# Side-chain changes in a minibinder against an ImmA/IrrE family metallo-endopeptidase

The target was an ImmA/IrrE family metallo-endopeptidase from Comamonadaceae, possibly one domain of it.

Target sequence: MTPTSEPYQLRGHIVPPRRVVDIRDAAEGVRSFLKLPDGKVDLEPFLESLSQYGLTVDVVEDDDFTLMMAGVEAVCIPETATIMLTSQTYQAARRNDPRTRFTIFHELGHFMLQHTKTLPRKNVEAKAYIDSEWQADQFAAEMTMPLKVMQARSLLTAATVAAFFGVSIPAAEYRLRQLRRQKAL

Starting binder sequence: MDEINEEIKREYEEQFKKFIKTIEDFLKGNDSSDSSSSDSTKKIKNFLAFFKHMYDLGMKAIKREEQ

Predicted structure:
Amino acid sequence: MTPTSEPYQLRGHIVPPRRVVDIRDAAEGVRSFLKLPDGKVDLEPFLESLSQYGLTVDVVEDDDFTLMMAGVEAVCIPETATIMLTSQTYQAARRNDPRTRFTIFHELGHFMLQHTKTLPRKNVEAKAYIDSEWQADQFAAEMTMPLKVMQARSLLTAATVAAFFGVSIPAAEYRLRQLRRQKAL
Amino acid sequence: MDEINEEIKREYEEQFKKFIKTIEDFLKGNDSSDSSSSDSTKKIKNFLAFFKHMYDLGMKAIKREEQ
Repeated sequence: MTPTSEPYQLRGHIVPPRRVVDIRDAAEGVRSFLKLPDGKVDLEPFLESLSQYGLTVDVVEDDDFTLMMAGVEAVCIPETATIMLTSQTYQAARRNDPRTRFTIFHELGHFMLQHTKTLPRKNVEAKAYIDSEWQADQFAAEMTMPLKVMQARSLLTAATVAAFFGVSIPAAEYRLRQLRRQKAL
Repeated sequence: MDEINEEIKREYEEQFKKFIKTIEDFLKGNDSSDSSSSDSTKKIKNFLAFFKHMYDLGMKAIKREEQ
């Protein structure tokens, strides 16, 4: 290892380890359990359906103190099985906004991967695969742009990926670069 | 080594138990006590079984990192 490498900067909190393969397996399981379609998920009925699985979706005012102080438009509180969304974010979801789609599945990832708060551990070197935010991003990518669907339908360009899954062009570009680095495409 | 891995496993199991209890309480609280039905009980059991599966996947990941 060269001495010029910068250490990984933790974006969330430390959680049990999960690498891409673990998160892909989890997302495939969640997609099967929820019977999600291959293409874009219609977000409003999806959010409304989450209560049957024990997840509360709480739509709060745009100036909600908790969300405003955290500087976010959505947050998951796995300990109380709650996803909080601003009214503006919920309205964007009703329009199936591509960025909001990713945000919703990111927060769902905290719930489905059971990202409850863990005690800090001494001498734990931060790595992406123990970072709750990295894991939630990977989960959202696997949920919104599933690899098996991309392979079966030959969705190999950012334009076709974005159109089919209802994600943004930058998200599709990032996904394709990641999958090609993994040699999965 | 074994002690660190056992601590991670214990914390994961404890977090799972708390998570499951929260979900159980939520599902039972949303289920009307006046209209308790086998369909509601089946939904709760299916949901809990699914999360047990998710737990097993996480435990598998923890065990792999022991290597």

All structures and binding effects described here were inferred by computation, and none was observed experimentally.

## The helical faces around target F33 and F111

The first variant changed the binder at E11→D, F26→P, F50→L and Y55→R. Versus the parent, meaning the best design so far, it was predicted to be a far weaker binder. In the parent, F26 on helix 1 lay against target G54, and F50 on helix 2 covered target G29, V30 and F33. Binder Y55 only grazed target Q114, and E11 had no steady partner. The variant could not be placed reliably on the target. Proline may have disrupted helix 1, and leucine offered less surface than phenylalanine, but neither could be singled out.

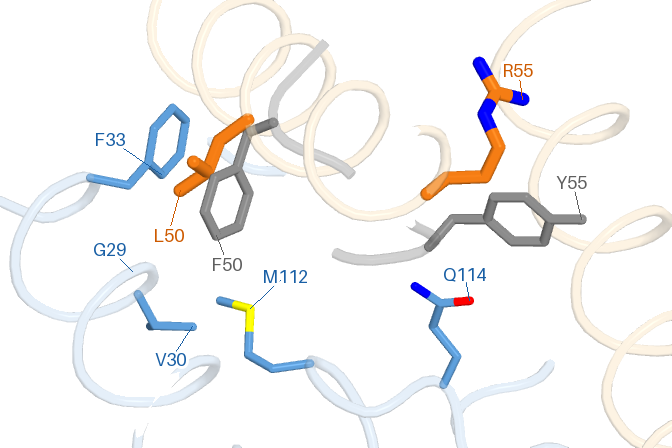
F50→L and Y55→R near target G29, V30, F33, M112 and Q114, with the variant laid onto the parent's pose, old side chains in gray, new ones in orange and target residues in blue. These views use one predicted model apiece and draw its polar contacts as dashes; the text goes by what most predictions agree on, which may be fewer bonds.

With the parent as the baseline, N46→L and F50→I sharply lowered predicted affinity. Binder N46 had made only marginal contact with target F33, making F50 the likelier source of the loss, although no dependable pose emerged. Glycine leaves room on a helix surface for a flat ring, and branched isoleucine may have fitted poorly over target G29.

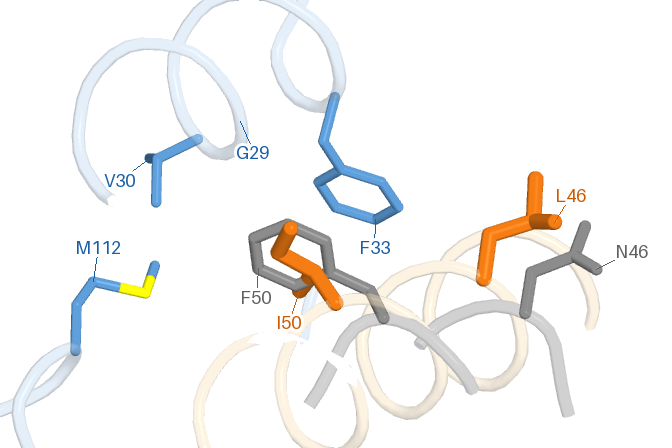
F50→I and N46→L beside target G29, V30, F33 and M112.

For Q15→D with L27→D, the computed call was much worse. Binder Q15 had hydrogen-bonded to target T116, while L27 brushed target Q52, Y53 and G54. The variant's position on the target was unresolved. Aspartate is shorter than glutamine, carries a charge and is a poor helix former, so two in helix 1 could have harmed both contact and fold.

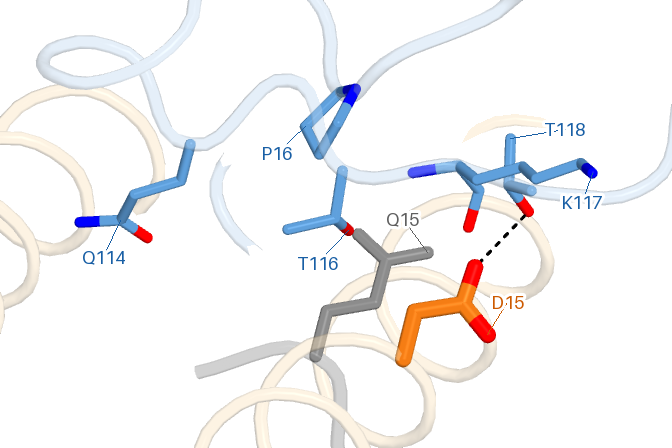
Q15→D near target P16, Q114, T116, K117 and T118.

Were K43→S, F51→E, L57→E and E65→G adopted, the target was expected to be held far more weakly. Binder F51 had rested on target F111 and M112, and L57 on target D25 and A26. Binder E65 had met target P17 and formed a salt bridge with R19, whereas K43 scarcely reached target Q52. No convincing complex was modelled. Plausibly, the variant suffered from placing carboxylates against a hydrophobic patch and beside an aspartate while also removing an ion pair.

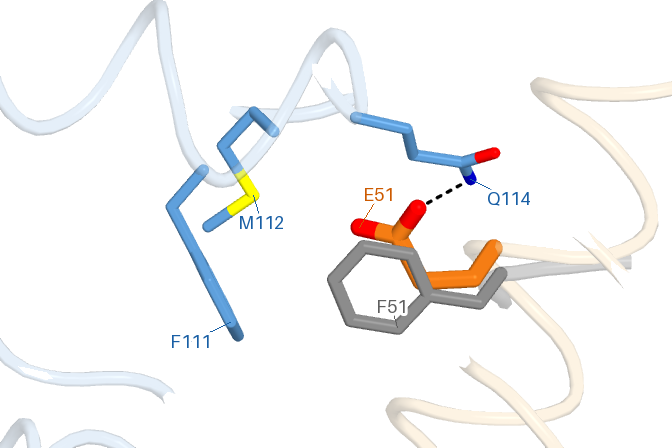
F51→E beside target F111, M112 and Q114.

Relative to the parent, F47→L and F50→M seemed, in the prediction, to strongly disfavor complex formation. Binder F47 had contacted target F33 and Y53, so it shared F33 with F50, one helical turn away. The variant had no well-defined pose. Both replacements were hydrophobic, suggesting that this aromatic surface needed ring shape or bulk as well.

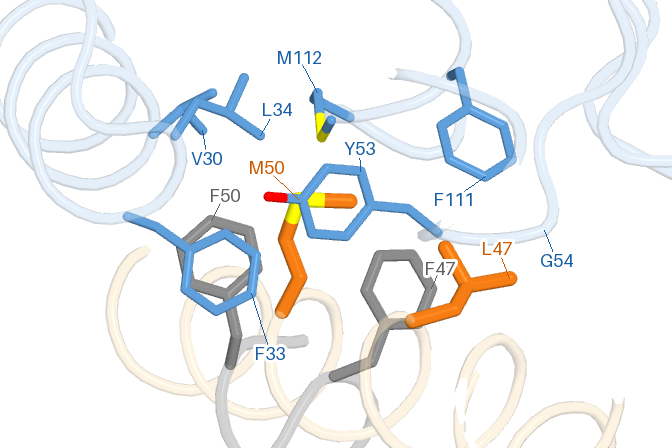
F50→M and F47→L among target V30, F33, Y53, F111 and M112.

## Contacts near target P16 and G29

Y12→L was predicted to be a heavy loser for binding the target. Binder Y12, on helix 1, had leaned on P16 in a target loop, and this change alone left the binder without a trustworthy placement. Aromatic faces stack well against proline, and leucine probably could not supply the same broad contact.

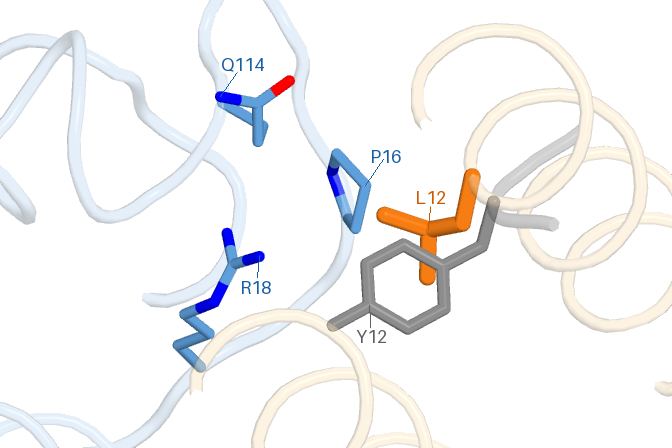
Y12→L near target P16, R18 and Q114.

Versus the parent, the variant with L27→M and F50→N was computed to be much the weaker binder. The first change was a conservative one at a position that hardly met the target. The second put a small polar amide where a ring had covered target G29, V30 and F33, and was the more probable cause, though the docking was too uncertain to confirm it.

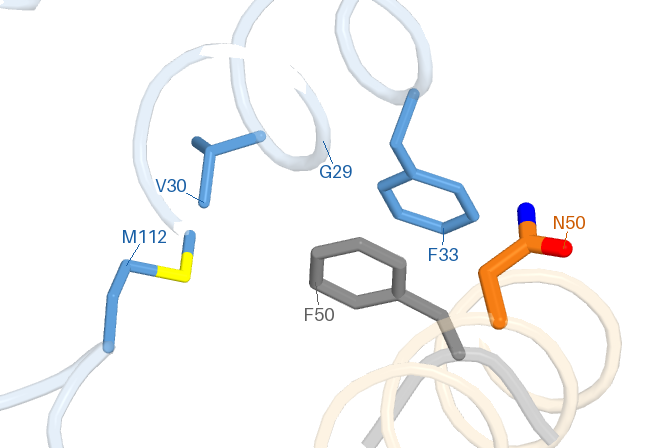
F50→N near target G29, V30, F33 and M112, with the variant laid onto the parent's pose.

## Helix 2 near target M112 and helix 1 along the loops

With the parent as the baseline, M54→L greatly raised predicted affinity. Leucine on helix 2 touched the same target residues as methionine had, namely A26, V30 and M112, so its partners did not explain the gain. Having fewer rotatable bonds, it may have settled into this hydrophobic site at less cost.

Contacts also changed along helix 1. Binder I4 reached target V124, I8 moved from target R121 to P16, and Y12 gained a hydrogen bond to target R18. Binder F19 lost target Q114, and I23 lost target F111. This variant became the parent.

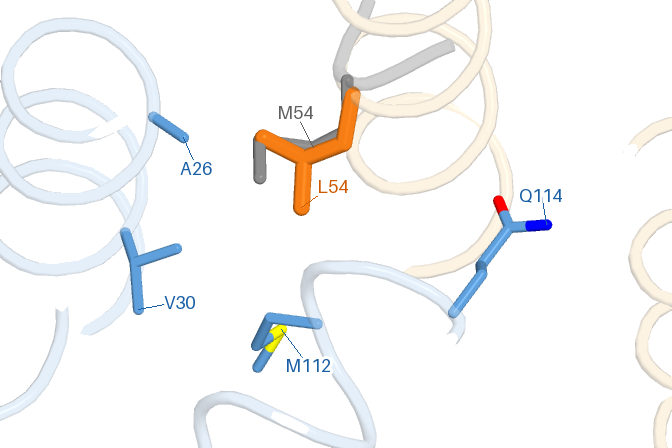
M54→L beside target A26, V30, M112 and Q114.

For N5→W with F51→Y, the computed call was better. Binder N5 had lacked a consistent partner, whereas tryptophan lay against target P17, providing another ring beside a proline. Binder Y51 kept the contacts that F51 now made with target F111 and Q114. It added a hydrogen bond to the F111 backbone and a backbone hydrogen bond with Q114, while binder I44 came to touch target G54. Either change could have accounted for the gain, and both were carried forward.

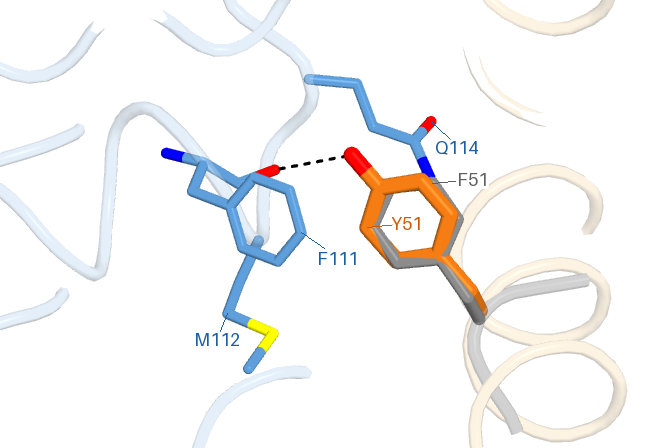
F51→Y beside target F111, M112 and Q114.

Were L54→M adopted, the target was expected to be held more weakly. The restored methionine kept target V30 and M112 but exchanged A26 for F33 and F111, and the pose shifted. Binder W5 picked up target I14, V15 and P16, but Y12 lost its hydrogen bonds to target R18 and Q114, and F19 left target F111. Leucine had thus prevailed in two backgrounds, perhaps because it seated the whole binder better, and it was retained.

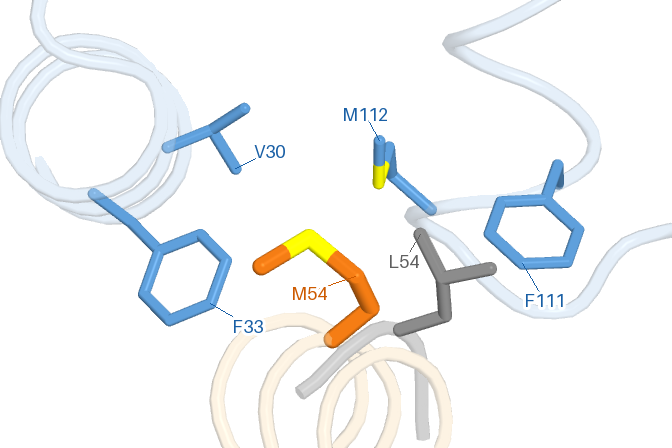
L54→M near target V30, F33, F111 and M112, with the old binder laid onto the new pose.

Relative to the parent, S40→Q and Y51→L seemed to leave predicted complex formation about the same. Binder Q40 only skimmed target S51 and Q52, much as serine had skimmed Q52. Binder L51 gave up the tyrosine's hydrogen bonds and was left in faint contact with target M112 and Q114. Binder Y12 also lost target Q114, and I44 lost target G54. These losses may have been offset as binder F19 regained Q114 and T22 met target T80 and hydrogen-bonded to the E79 backbone. The parent was kept.

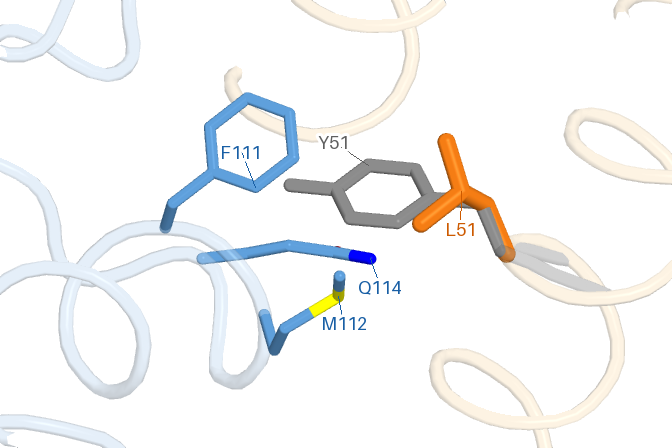
Y51→L beside target F111, M112 and Q114.

Together, W5→R and Q15→M were a predicted loser for binding the target. Arginine found no lasting partner where tryptophan had covered target P17. Methionine touched target P78 and T116 but could not reproduce the glutamine's hydrogen bond to T116. Either loss might have outweighed the added nonpolar contact.

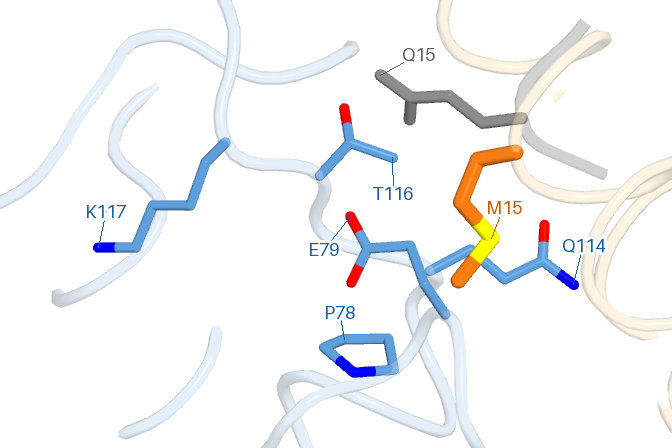
Q15→M near target P78, E79, Q114, T116 and K117.

Versus the parent, the variant with F50→W and Y51→E was predicted to be a far weaker binder. It gave no credible bound arrangement. Tryptophan may have been too large for the site over target G29, V30 and F33, while glutamate again brought a charge to target F111. Aromatic character at binder position 50 was not enough to rescue this combination.

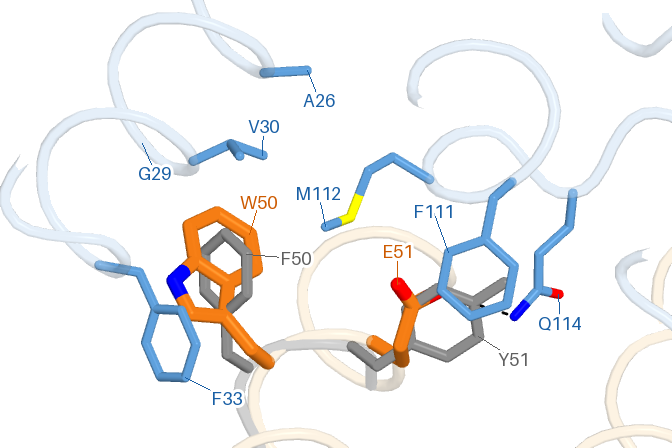
Y51→E and F50→W near target G29, V30, F33, F111, M112 and Q114.

## The surface around target F111 and Q114

With the parent as the baseline, I8→V, Y12→F, F19→I and S40→Q raised predicted affinity. Binder V8 kept the contact with target P16. Binder F12 stayed against target P16 and Q114 without the tyrosine's hydrogen bonds to R18 and Q114. Given the earlier result with leucine, the ring appeared to matter more than the hydroxyl.

Binder I19 retained target F111 and traded A81 for P78, Q114 and T116, suggesting that a branched side chain suited the space between these loops. Binder Q40 hydrogen-bonded to the backbone of target S51. Elsewhere, binder F16 met target Q114 and T22 engaged target E79 and T80, while I44 lost target G54 and Y51 lost its backbone bond with Q114. All four changes entered the parent, their individual contributions unresolved.

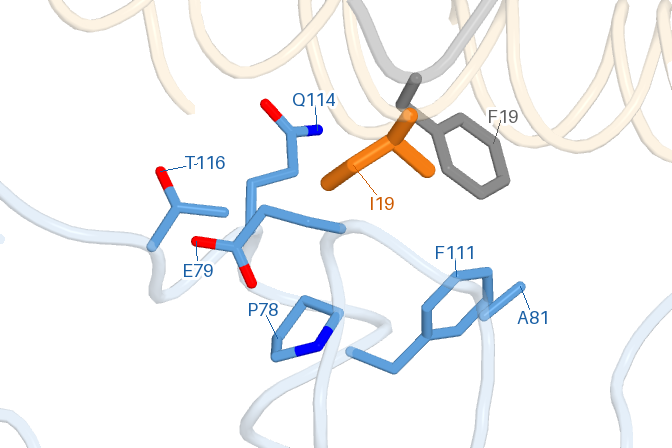
F19→I among target P78, E79, A81, F111, Q114 and T116.

For I4→R with F47→L, the computed call was much worse. In this parent, F47 nestled among target F33, Y53, L55, F111 and M112, and leucine probably underfilled that site. However, the variant could not be positioned with any certainty. Arginine also introduced a positive charge near target R121, which I4 had lightly touched, so repulsion remained another explanation.

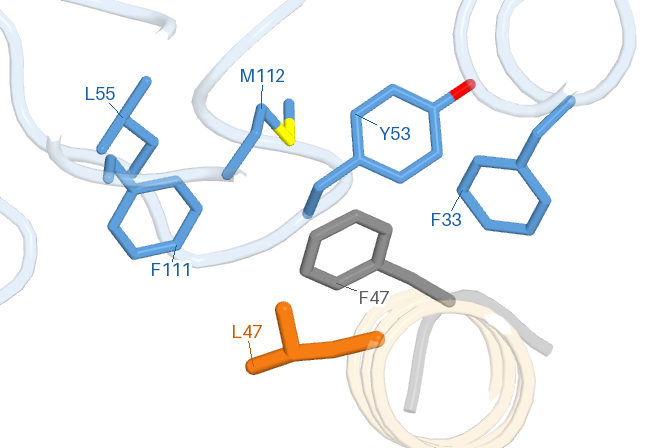
F47→L among target F33, Y53, L55, F111 and M112.

Were F16→H and Y51→L adopted, the target was expected to be held more tightly. Histidine turned a nonpolar contact with target Q114 into a hydrogen bond, a natural pairing for an amide. Binder L51 lost the bond to the target F111 backbone but still touched that residue and made a backbone hydrogen bond with Q114.

Binder W5 also reached target I130, V8 reached target V15, and E7 formed a salt bridge with target R121. Binder Q15 lost its hydrogen bond to target T116, I19 left T116, and Q40 lost its bond to target S51. Y51→L had earlier been part of a neutral pair, which pointed tentatively to histidine, although the background differed. Both changes were kept.

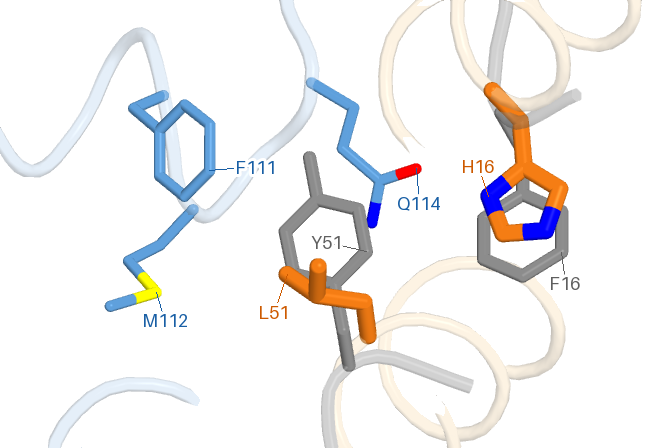
Y51→L and F16→H beside target F111, M112 and Q114.

## The interface as a whole

This last parent was the best design overall, with a confidently modelled interface and far better predicted binding than the start. It carried N5→W, I8→V, Y12→F, F16→H, F19→I, S40→Q, F51→L and M54→L.

Final binder sequence: MDEIWEEVKREFEEQHKKIIKTIEDFLKGNDSSDSSSSDQTKKIKNFLAFLKHLYDLGMKAIKREEQ

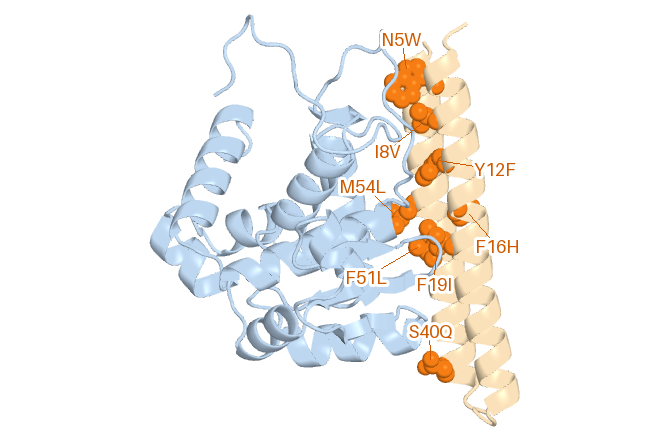
The whole final complex, with the target in pale blue, the binder in pale orange and side chains that differ from the start as orange spheres.

On helix 2, the predictions favored a hydrophobic core of binder F47, F50 and L54 against target A26, G29, V30, F33, Y53, F111 and M112. Leucine over methionine at position 54 was the best-supported preference. Every variant that replaced F47 or F50 fared far worse, although each carried other changes. Position 51 accommodated phenylalanine, tyrosine or leucine against target F111.

On helix 1, they favored an aromatic ring at position 12 against target P16. With less direct evidence, they also favored tryptophan at 5 against target P17, glutamine at 15 near target T116, histidine at 16 bonding to target Q114, and isoleucine at 19 between target P78 and F111. Salt bridges from binder E7, R64 and E65 to target R121, D22 and R19, respectively, flanked the modelled interface, though none was tested alone.

The predictions argued against leucine at position 12 and methionine at 54. More tentatively, they warned against replacing either core phenylalanine, putting proline or aspartate into the contact face of helix 1, and placing acidic side chains against the target's hydrophobic surface.